# Side-chain swaps in a nanobody against an OsmC family peroxiredoxin

The starting design is a nanobody (VHH) modeled against an OsmC family peroxiredoxin from Cytophagales, with all three CDR loops and part of its framework resting on the target.

Target sequence: MKQHKAKAQWNGSLKEGNGEFETGRGNVKTGYSFASRFGDDTKATSPEELIGAAHAGCFSMFLSALVDKQNLKADYIKTNADVTLGETDGAPTILKIALTTEAKIPNMQDSDFQKLVKDAKTGCPVSKALASVPEITVSATLTE

Starting nanobody: EVQLVESGGGLVQAGGSLRLSCVASGIGSDLPFMAWYRQPPGNERDWVATILGGSTRYADSVKGRFTVSRDNAKNTLYLQMNSLEPEDTATYYCWDVILKIWGQGTLVTVSS

A model of the two together, with the target as the first chain:
């Protein structure tokens, strides 16, 4: 069993305050606020962006492992996440996570690739942790 | 303390249009995360549309007919309702998703 630590601090009121996320080793440290989460500020982050980054990262690593099991090696796997915050029954809710993946994997056939993508979508630990999100999709492209 | 007041309801013929307004007042009344709900006579309150920043979502029953928008200078949320049907008859409420505040409602009646 391995522990991964993280922390956050929120300062002040909801609308006038600010917050900071920090990974347990301190090598990722970044701010967020009411304006960046709910408003128009594009220079700070949000809890939803961190979820998207974690999901994209976990999916990419898991897919890489499935490629290794086929005795192939990916040159790269690039995954973008689009996390949709909305509401259900009047409460703020993450409604959807859309993953878009581009991979370059020499000698891999597209049909085999799409099967591994499907397996990685359901098998990665972060996907399992986020199973309550009503809609999770993956669109993946194998590049020449 | 933020207060929400809806207006613009009334009687309209089927196929007609109405625009509802929801004015937010008080300290902290810039509300980027809001929704419209409606309560048909004798029924529960149903979700109609949500706006968060520049993003909008709509219930299937109103998609293509209703448009939510905002005038930030006036702290006013709008619901433009086109091609109204008798089934759209309801009391319409605005809701702030973060502060969990309802408006008092405005009645819309669509006659056949």
């Amino acid at each position: 069993m391995k522990q991964h630590k993280a922390k956050a601090q929120w300062n002040g009121s909801l609308k006038e305050g600010n917050g900071e996320f920090e990974t347990g080793r301190g090598n990722v440290k970044t701010g967020y606020s009411f304006a960046s989460r709910f408003g128009d500020d594009t220079k700070a982050t949000s809890p939803e962006e961190l979820i998207g980054a974690a999901h994209a990262g976990c999916f990419s690593m898991f897919l890489s492992a499935l490629v290794d099991k086929q005795n192939l090696k990916a040159d790269y796997i690039k995954t973008n996440a689009d996390v949709t915050l909305g509401e259900t029954d009047g409460a703020p809710t993450i409604l959807k996570i859309a993953l878009t993946t581009e991979a370059k994997i020499p000698n891999m056939q597209d049909s085999d690739f799409q099967k591994l993508v499907k397996d990685a979508k359901t098998g990665c630990p972060v996907s399992k942790a986020l199973a309550s999100v009503p809609e999770i999709t993956v669109s993946a492209t194998l590049t020449e | 303390e933020v207060q929400l007041v809806e207006s613009g309801g009334g009687l309209v013929q089927a196929g007609g249009s109405l625009r509802l307004s929801c004015v937010a007042s008080g300290i902290g009344s810039d509300l980027p995360f809001m929704a419209w709900y409606r309560q048909p006579p004798g029924n529960e309150r149903d979700w109609v549309a949500t706006i968060l920043g520049g993003s909008t979502r709509y219930a299937d029953s109103v998609k293509g007919r209703f448009t939510v928008s905002r005038d930030n200078a006036k702290n006013t949320l709008y619901l433009q309702m086109n091609s109204l049907e008798p089934e759209d008859t309801a009391t319409y409420y605005c809701w702030d998703v973060i502060l969990k505040i309802w408006g008092q409602g405005t009645l819309v009646t669509v006659s056949s």

All structures here are computed models, and all binding outcomes are predictions drawn from them, not measurements. Residues are numbered sequentially along each chain, without an antibody numbering scheme.

Binder Pro32 and Ile98 lie against the target's helical Phe34 and Phe38. Binder Phe33 and Leu52 bridge from Phe38 to a target strand, where Glu87 takes hydrogen bonds from binder Tyr37, Trp47 and Thr50. Binder Gly28 and Asp30 engage Lys15 in a target loop.

Every swap is in the binder, and each variant is compared with the incumbent, the best design so far.

## CDR1 and CDR3 near target Lys15 and Pro92

What happens with Gly28Glu and Leu31Phe in CDR1, plus Val97Ala in CDR3? The variant is predicted to impair binding. Its placement is too uncertain to reveal new contacts. Alanine may underfill the space Val97 occupies against target Glu87, Ala91 and Pro92, though either CDR1 swap could also be responsible.

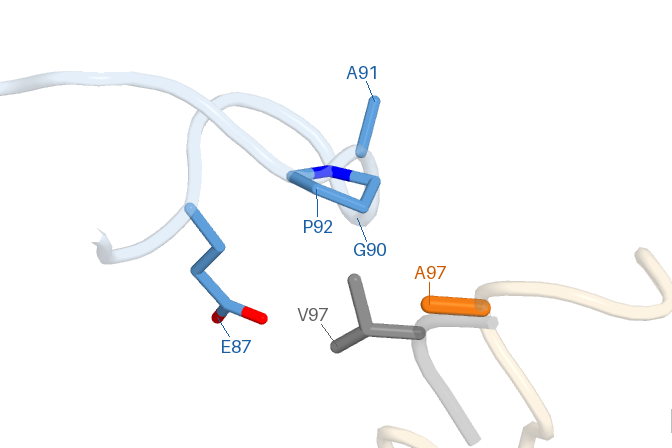
Val97Ala beside target Glu87, Ala91 and Pro92, with the old side chain gray, the new one orange and target residues blue. Dashes in these pictures mark polar contacts in a single prediction; a bond that most other predictions lack is treated as absent in the text.

How do Gly28Leu and Leu31Glu fare? They come out behind in the prediction, with no reliable docking arrangement. In the incumbent, Gly28 hydrogen-bonds through its backbone to target Lys15, which Leu31 only grazes. Replacing a flexible glycine or charging a hydrophobic position could distort this loop.

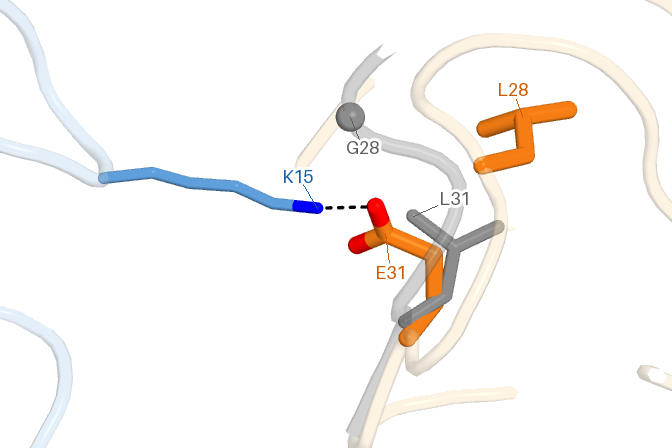
Leu31Glu and Gly28Leu near target Lys15.

What about Asp30Gln, Val97Gln and Lys100Gln? The calculation disfavors them and cannot place the binder with confidence. Glutamine lacks the charge behind Asp30's salt bridge to target Lys15, and brings a polar group to Val97's packing site. Either might matter; binder Lys100 has no lasting contact to lose.

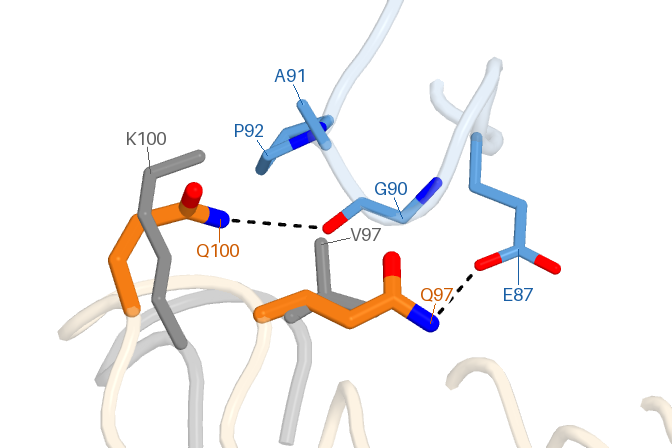
Val97Gln and Lys100Gln beside target Glu87, Gly90, Ala91 and Pro92.

What does Leu31Pro do alone? It is predicted to be deleterious, so the starting design remains the incumbent. The complex is poorly defined, and Leu31's faint contact with target Lys15 explains little. Proline restricts the backbone and removes its amide hydrogen, which may disturb CDR1's shape.

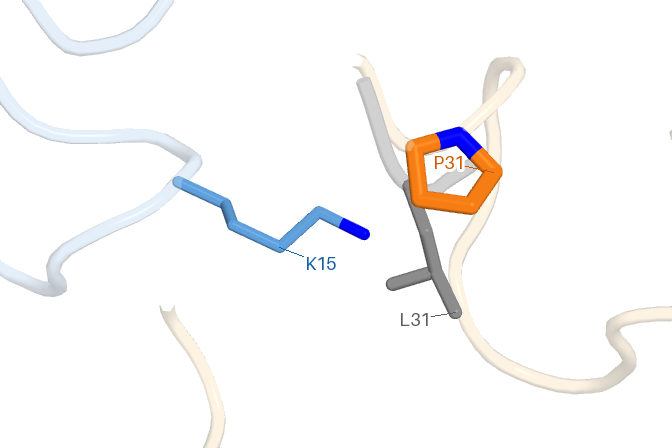
Leu31Pro near target Lys15.

## CDR2 along the target strands

What follows from Thr50Trp with Gly53Asn? The pair is predicted to improve binding, and the variant becomes the incumbent. Trp50 gives up threonine's hydrogen bond to target Glu87 but spreads its broad ring over Gly86, Glu87 and Leu95. Where Gly53 has no stable partner, Asn53 hydrogen-bonds to target Asp40 and the Gly39 backbone. Binder Phe33 loses contact with target Leu85, a cost apparently outweighed, although neither swap can be credited alone.

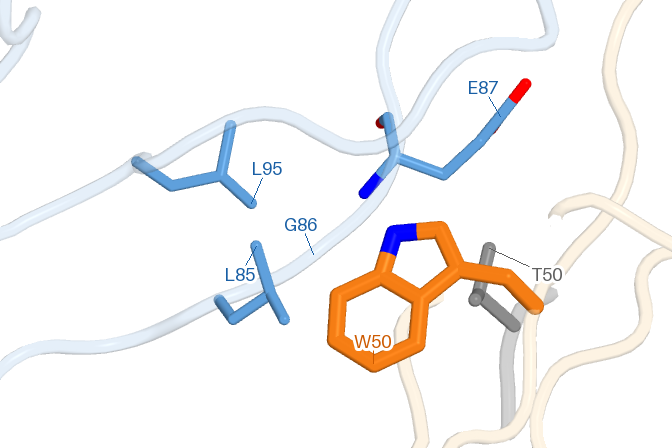
Thr50Trp against target Leu85, Gly86, Glu87 and Leu95.

## CDR3 and CDR1 around the target's aromatic patch

Do Asp30Ser, Ile98Leu and Lys100Arg change the picture? They are predicted to be neutral and are not kept. Leu98 covers target Phe34 and Phe38 as isoleucine does, while Arg100, like lysine, merely brushes the target. Ser30 loses the backbone hydrogen bond to target Lys15, suggesting that this bond is dispensable.

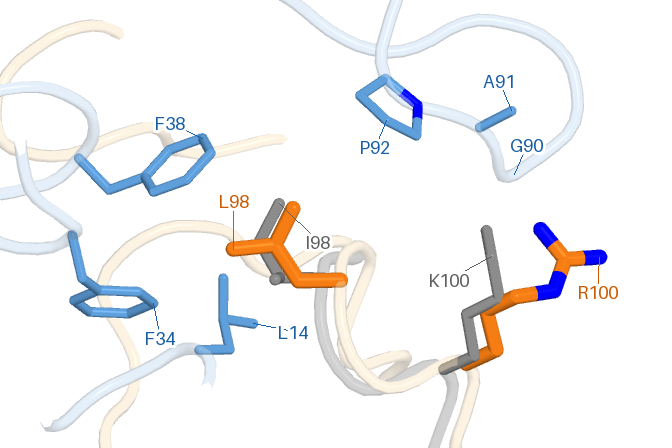
Ile98Leu and Lys100Arg near target Phe34, Phe38, Gly90 and Ala91.

And Asp30Asn and Ile98Leu with Leu99Asp? This variant is favored by the calculation, and all three swaps carry forward. Leu99 only skims target Leu14, whereas Asp99 forms a salt bridge with target Lys15. Asn30 lets go of that lysine, and Leu98 preserves the aromatic packing. The new charge pair is a plausible source of the gain, but it is not tested separately.

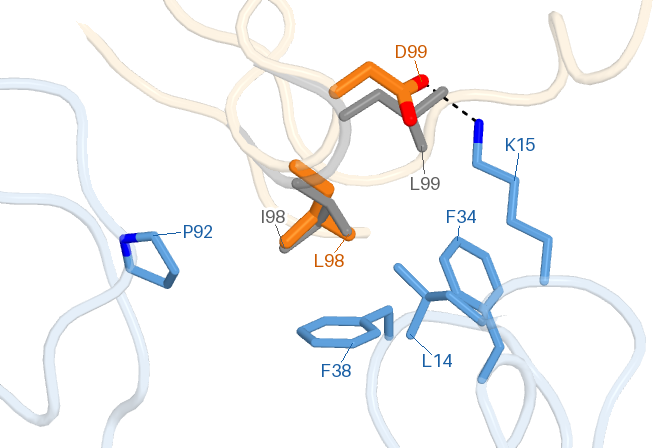
Ile98Leu and Leu99Asp near target Leu14, Lys15, Phe34 and Phe38.

## Between target Phe38 and the strands

How does Leu52Val perform in CDR2? It is predicted to be harmful and is dropped. Leucine reaches both Phe38 and Leu85 on the target, while the shorter valine makes only glancing contact with Leu85 and Gly86. Spanning this hydrophobic gap seems to require leucine's reach.

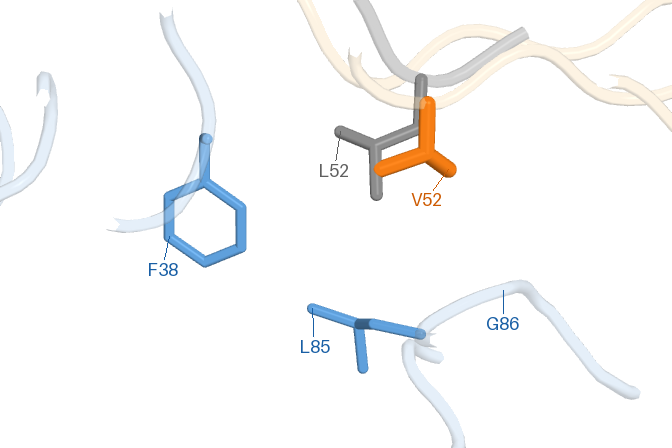
Leu52Val beside target Phe38, Leu85 and Gly86.

What comes of Phe33Asn with Val97Leu? The pair falls far behind in the prediction, and no dependable binding mode emerges. The incumbent's Phe33 lies across target Phe38, Gly86, Glu87 and Pro92, a surface that small, polar asparagine is unlikely to cover. Leucine may also crowd Val97's site against target Glu87 and Pro92.

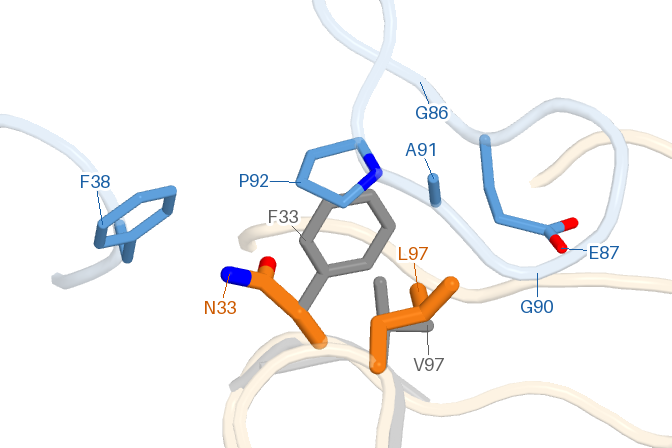
Phe33Asn and Val97Leu laid onto the earlier design's pose, near target Phe38, Glu87 and Pro92.

Where do Phe33Arg, Trp50Thr and Arg57Met lead? They are predicted to impair binding severely, leaving the binder's position uncertain. Both aromatic rings over target Gly86 and Glu87 disappear, and the arginine resting on target Leu95 is replaced. Lost packing is a reasonable explanation, though the individual costs are unknown.

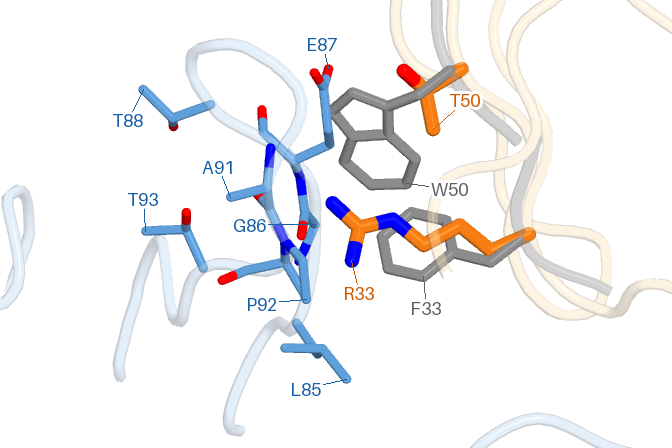
Phe33Arg and Trp50Thr laid onto the earlier design's pose, near target Leu85, Gly86, Glu87 and Pro92.

What is the effect of Gly28Glu, Phe33Tyr and Leu52Ile? The calculation strongly disfavors them, and the incumbent stands. Without a trustworthy complex, the reasons are tentative. Tyrosine adds a hydroxyl and isoleucine shifts a branch, both at positions that meet target Phe38, while glutamate may upset Gly28's backbone bond to target Lys15.

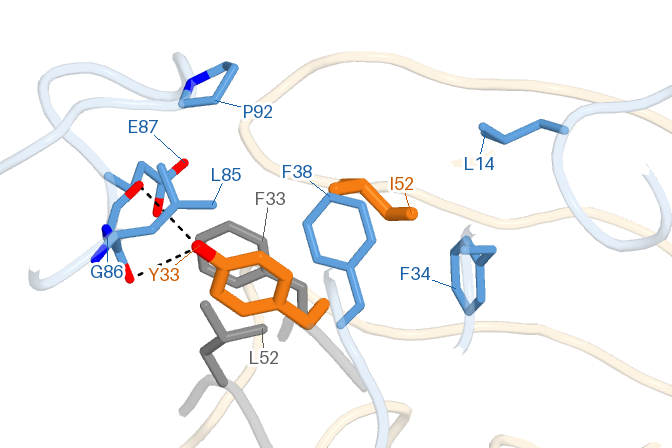
Phe33Tyr and Leu52Ile among target Phe34, Phe38, Leu85, Glu87 and Pro92.

## CDR1 and CDR2, from rim to center

Does Asn30Ser matter on its own? It is predicted to be harmless but no help, so asparagine stays. Asn30 has no persistent target contact and serine scarcely reaches target Lys15, consistent with a tolerant rim position.

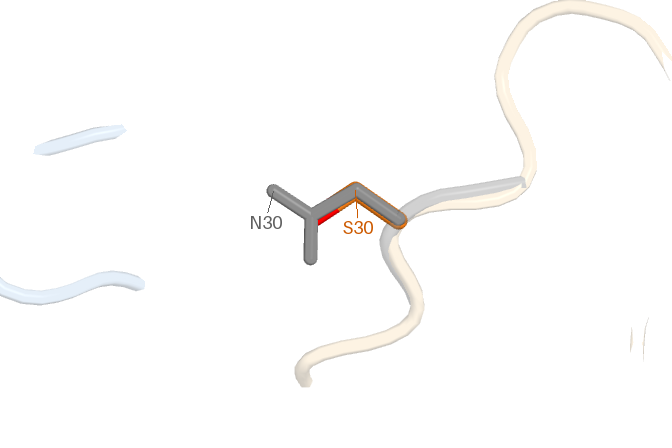
Asn30Ser, with no target residue close enough to be drawn.

How do Ala35Gly, Leu52Val and Arg57Asp compare with the incumbent? They are predicted to be highly deleterious, and the model finds no convincing placement. Leu52Val is already unfavorable alone. Losing Arg57's packing against target Leu95 could add to the cost, as could loosening the binder at Ala35, which makes no regular target contact.

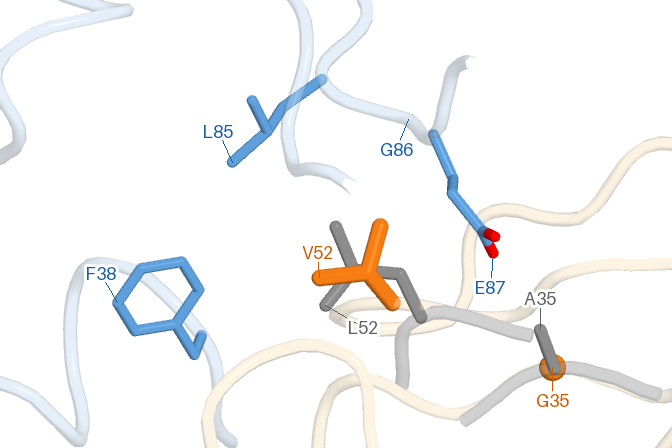
Leu52Val and Ala35Gly with target Phe38, Leu85, Gly86 and Glu87.

What do Ser29Ala, Asn30Ser and Pro32Val bring? The variant comes out ahead in the prediction and becomes the incumbent. The contacts do not show why: Val32 meets target Phe34 and Phe38 just as proline does, Ala29 stays unengaged, and Ser30 only grazes target Lys15. Since Asn30Ser alone is neutral, the other swaps may contribute, perhaps by adjusting the loop's fit.

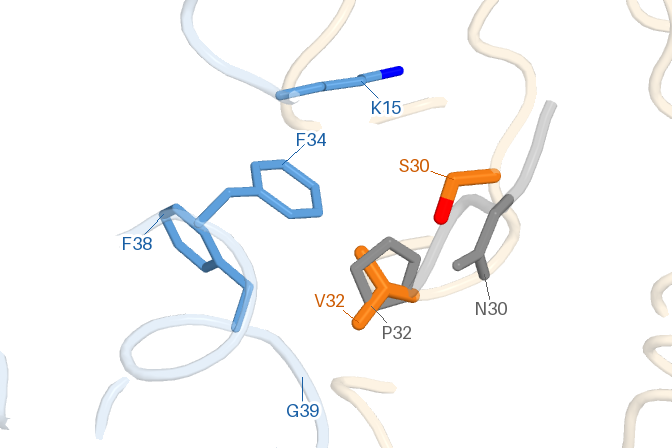
Pro32Val and Asn30Ser near target Lys15, Phe34, Phe38 and Gly39.

What about Leu31Val by itself? It is predicted to be beneficial and is kept. Neither side chain holds a steady contact with the target here, so the effect is presumably indirect. Valine may support a useful CDR1 shape that proline, tried in the starting design, does not.

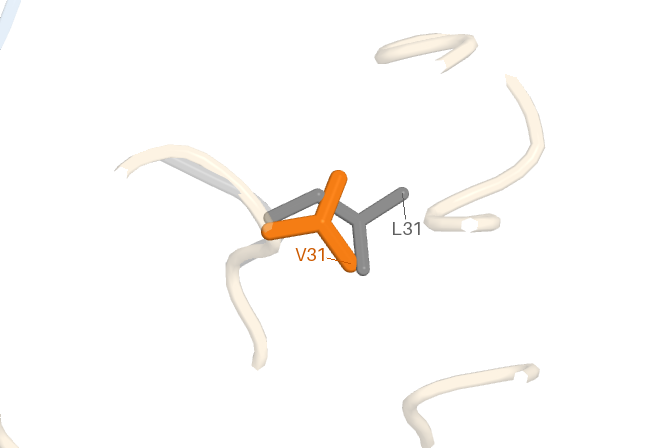
Leu31Val, with no target residue near enough to appear.

How do Asn53Gln, Arg57Gly and Asp99Thr fare together? They are predicted to impair binding greatly and are discarded. Gln53 still hydrogen-bonds to target Asp40 and lies against Phe38 and Gly39, but loses the Gly39 backbone bond. Thr99 forfeits the salt bridge to target Lys15, and Gly57 gives up light contact with target Thr84 and Leu95. Binder Phe33 regains target Leu85, apparently too little to compensate.

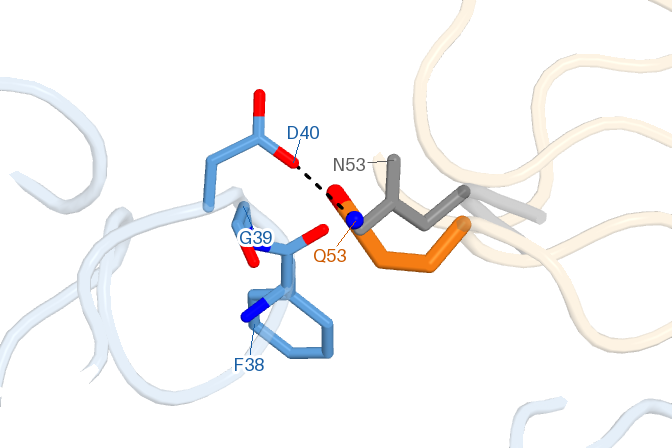
Asn53Gln beside target Phe38, Gly39 and Asp40.

## The whole interface

The best design overall carries Ser29Ala, Asp30Ser, Leu31Val, Pro32Val, Thr50Trp, Gly53Asn, Ile98Leu and Leu99Asp. It is predicted to bind far better than the start, with a confidently modeled interface.

Final nanobody: EVQLVESGGGLVQAGGSLRLSCVASGIGASVVFMAWYRQPPGNERDWVAWILNGSTRYADSVKGRFTVSRDNAKNTLYLQMNSLEPEDTATYYCWDVLDKIWGQGTLVTVSS

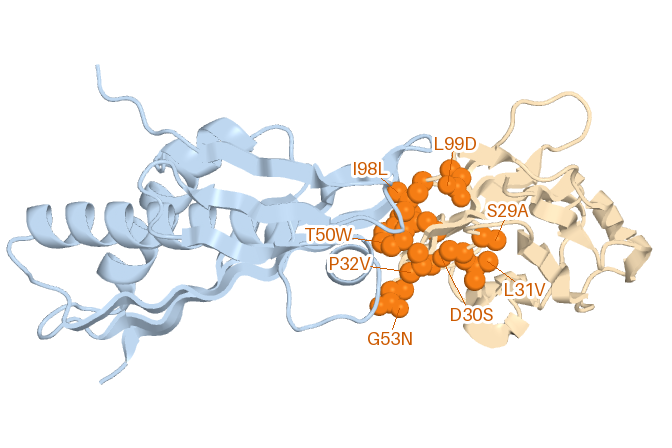
The whole final complex, with the target pale blue, the binder pale orange and side chains that differ from the start as orange spheres.

The predictions favor hydrophobic cover for target Phe34 and Phe38, supplied by binder Val32 and Leu98, with Leu52 long enough to bridge target Phe38 and Leu85. Along the target strands, they favor broad aromatic rings at binder positions 33 and 50 and a compact valine at 97.

Around that core, the favored design matches polar partners. Binder Tyr37 and Trp47 hydrogen-bond to target Glu87, and Trp50 to its backbone, while binder Tyr37 and Trp95 bond to the target's Gly90 backbone. The short amide of binder Asn53 meets target Gly39 and Asp40. Acidic Asp99 and the Gly28 backbone hold target Lys15.

Binder position 30 tolerates several small polar residues, and position 31 favors valine. The clearest swaps to avoid are proline at 31 and valine at 52. Replacing binder Gly28, Phe33, Arg57 or Val97 also accompanies poorer predicted binding every time, though that evidence comes only from combined swaps.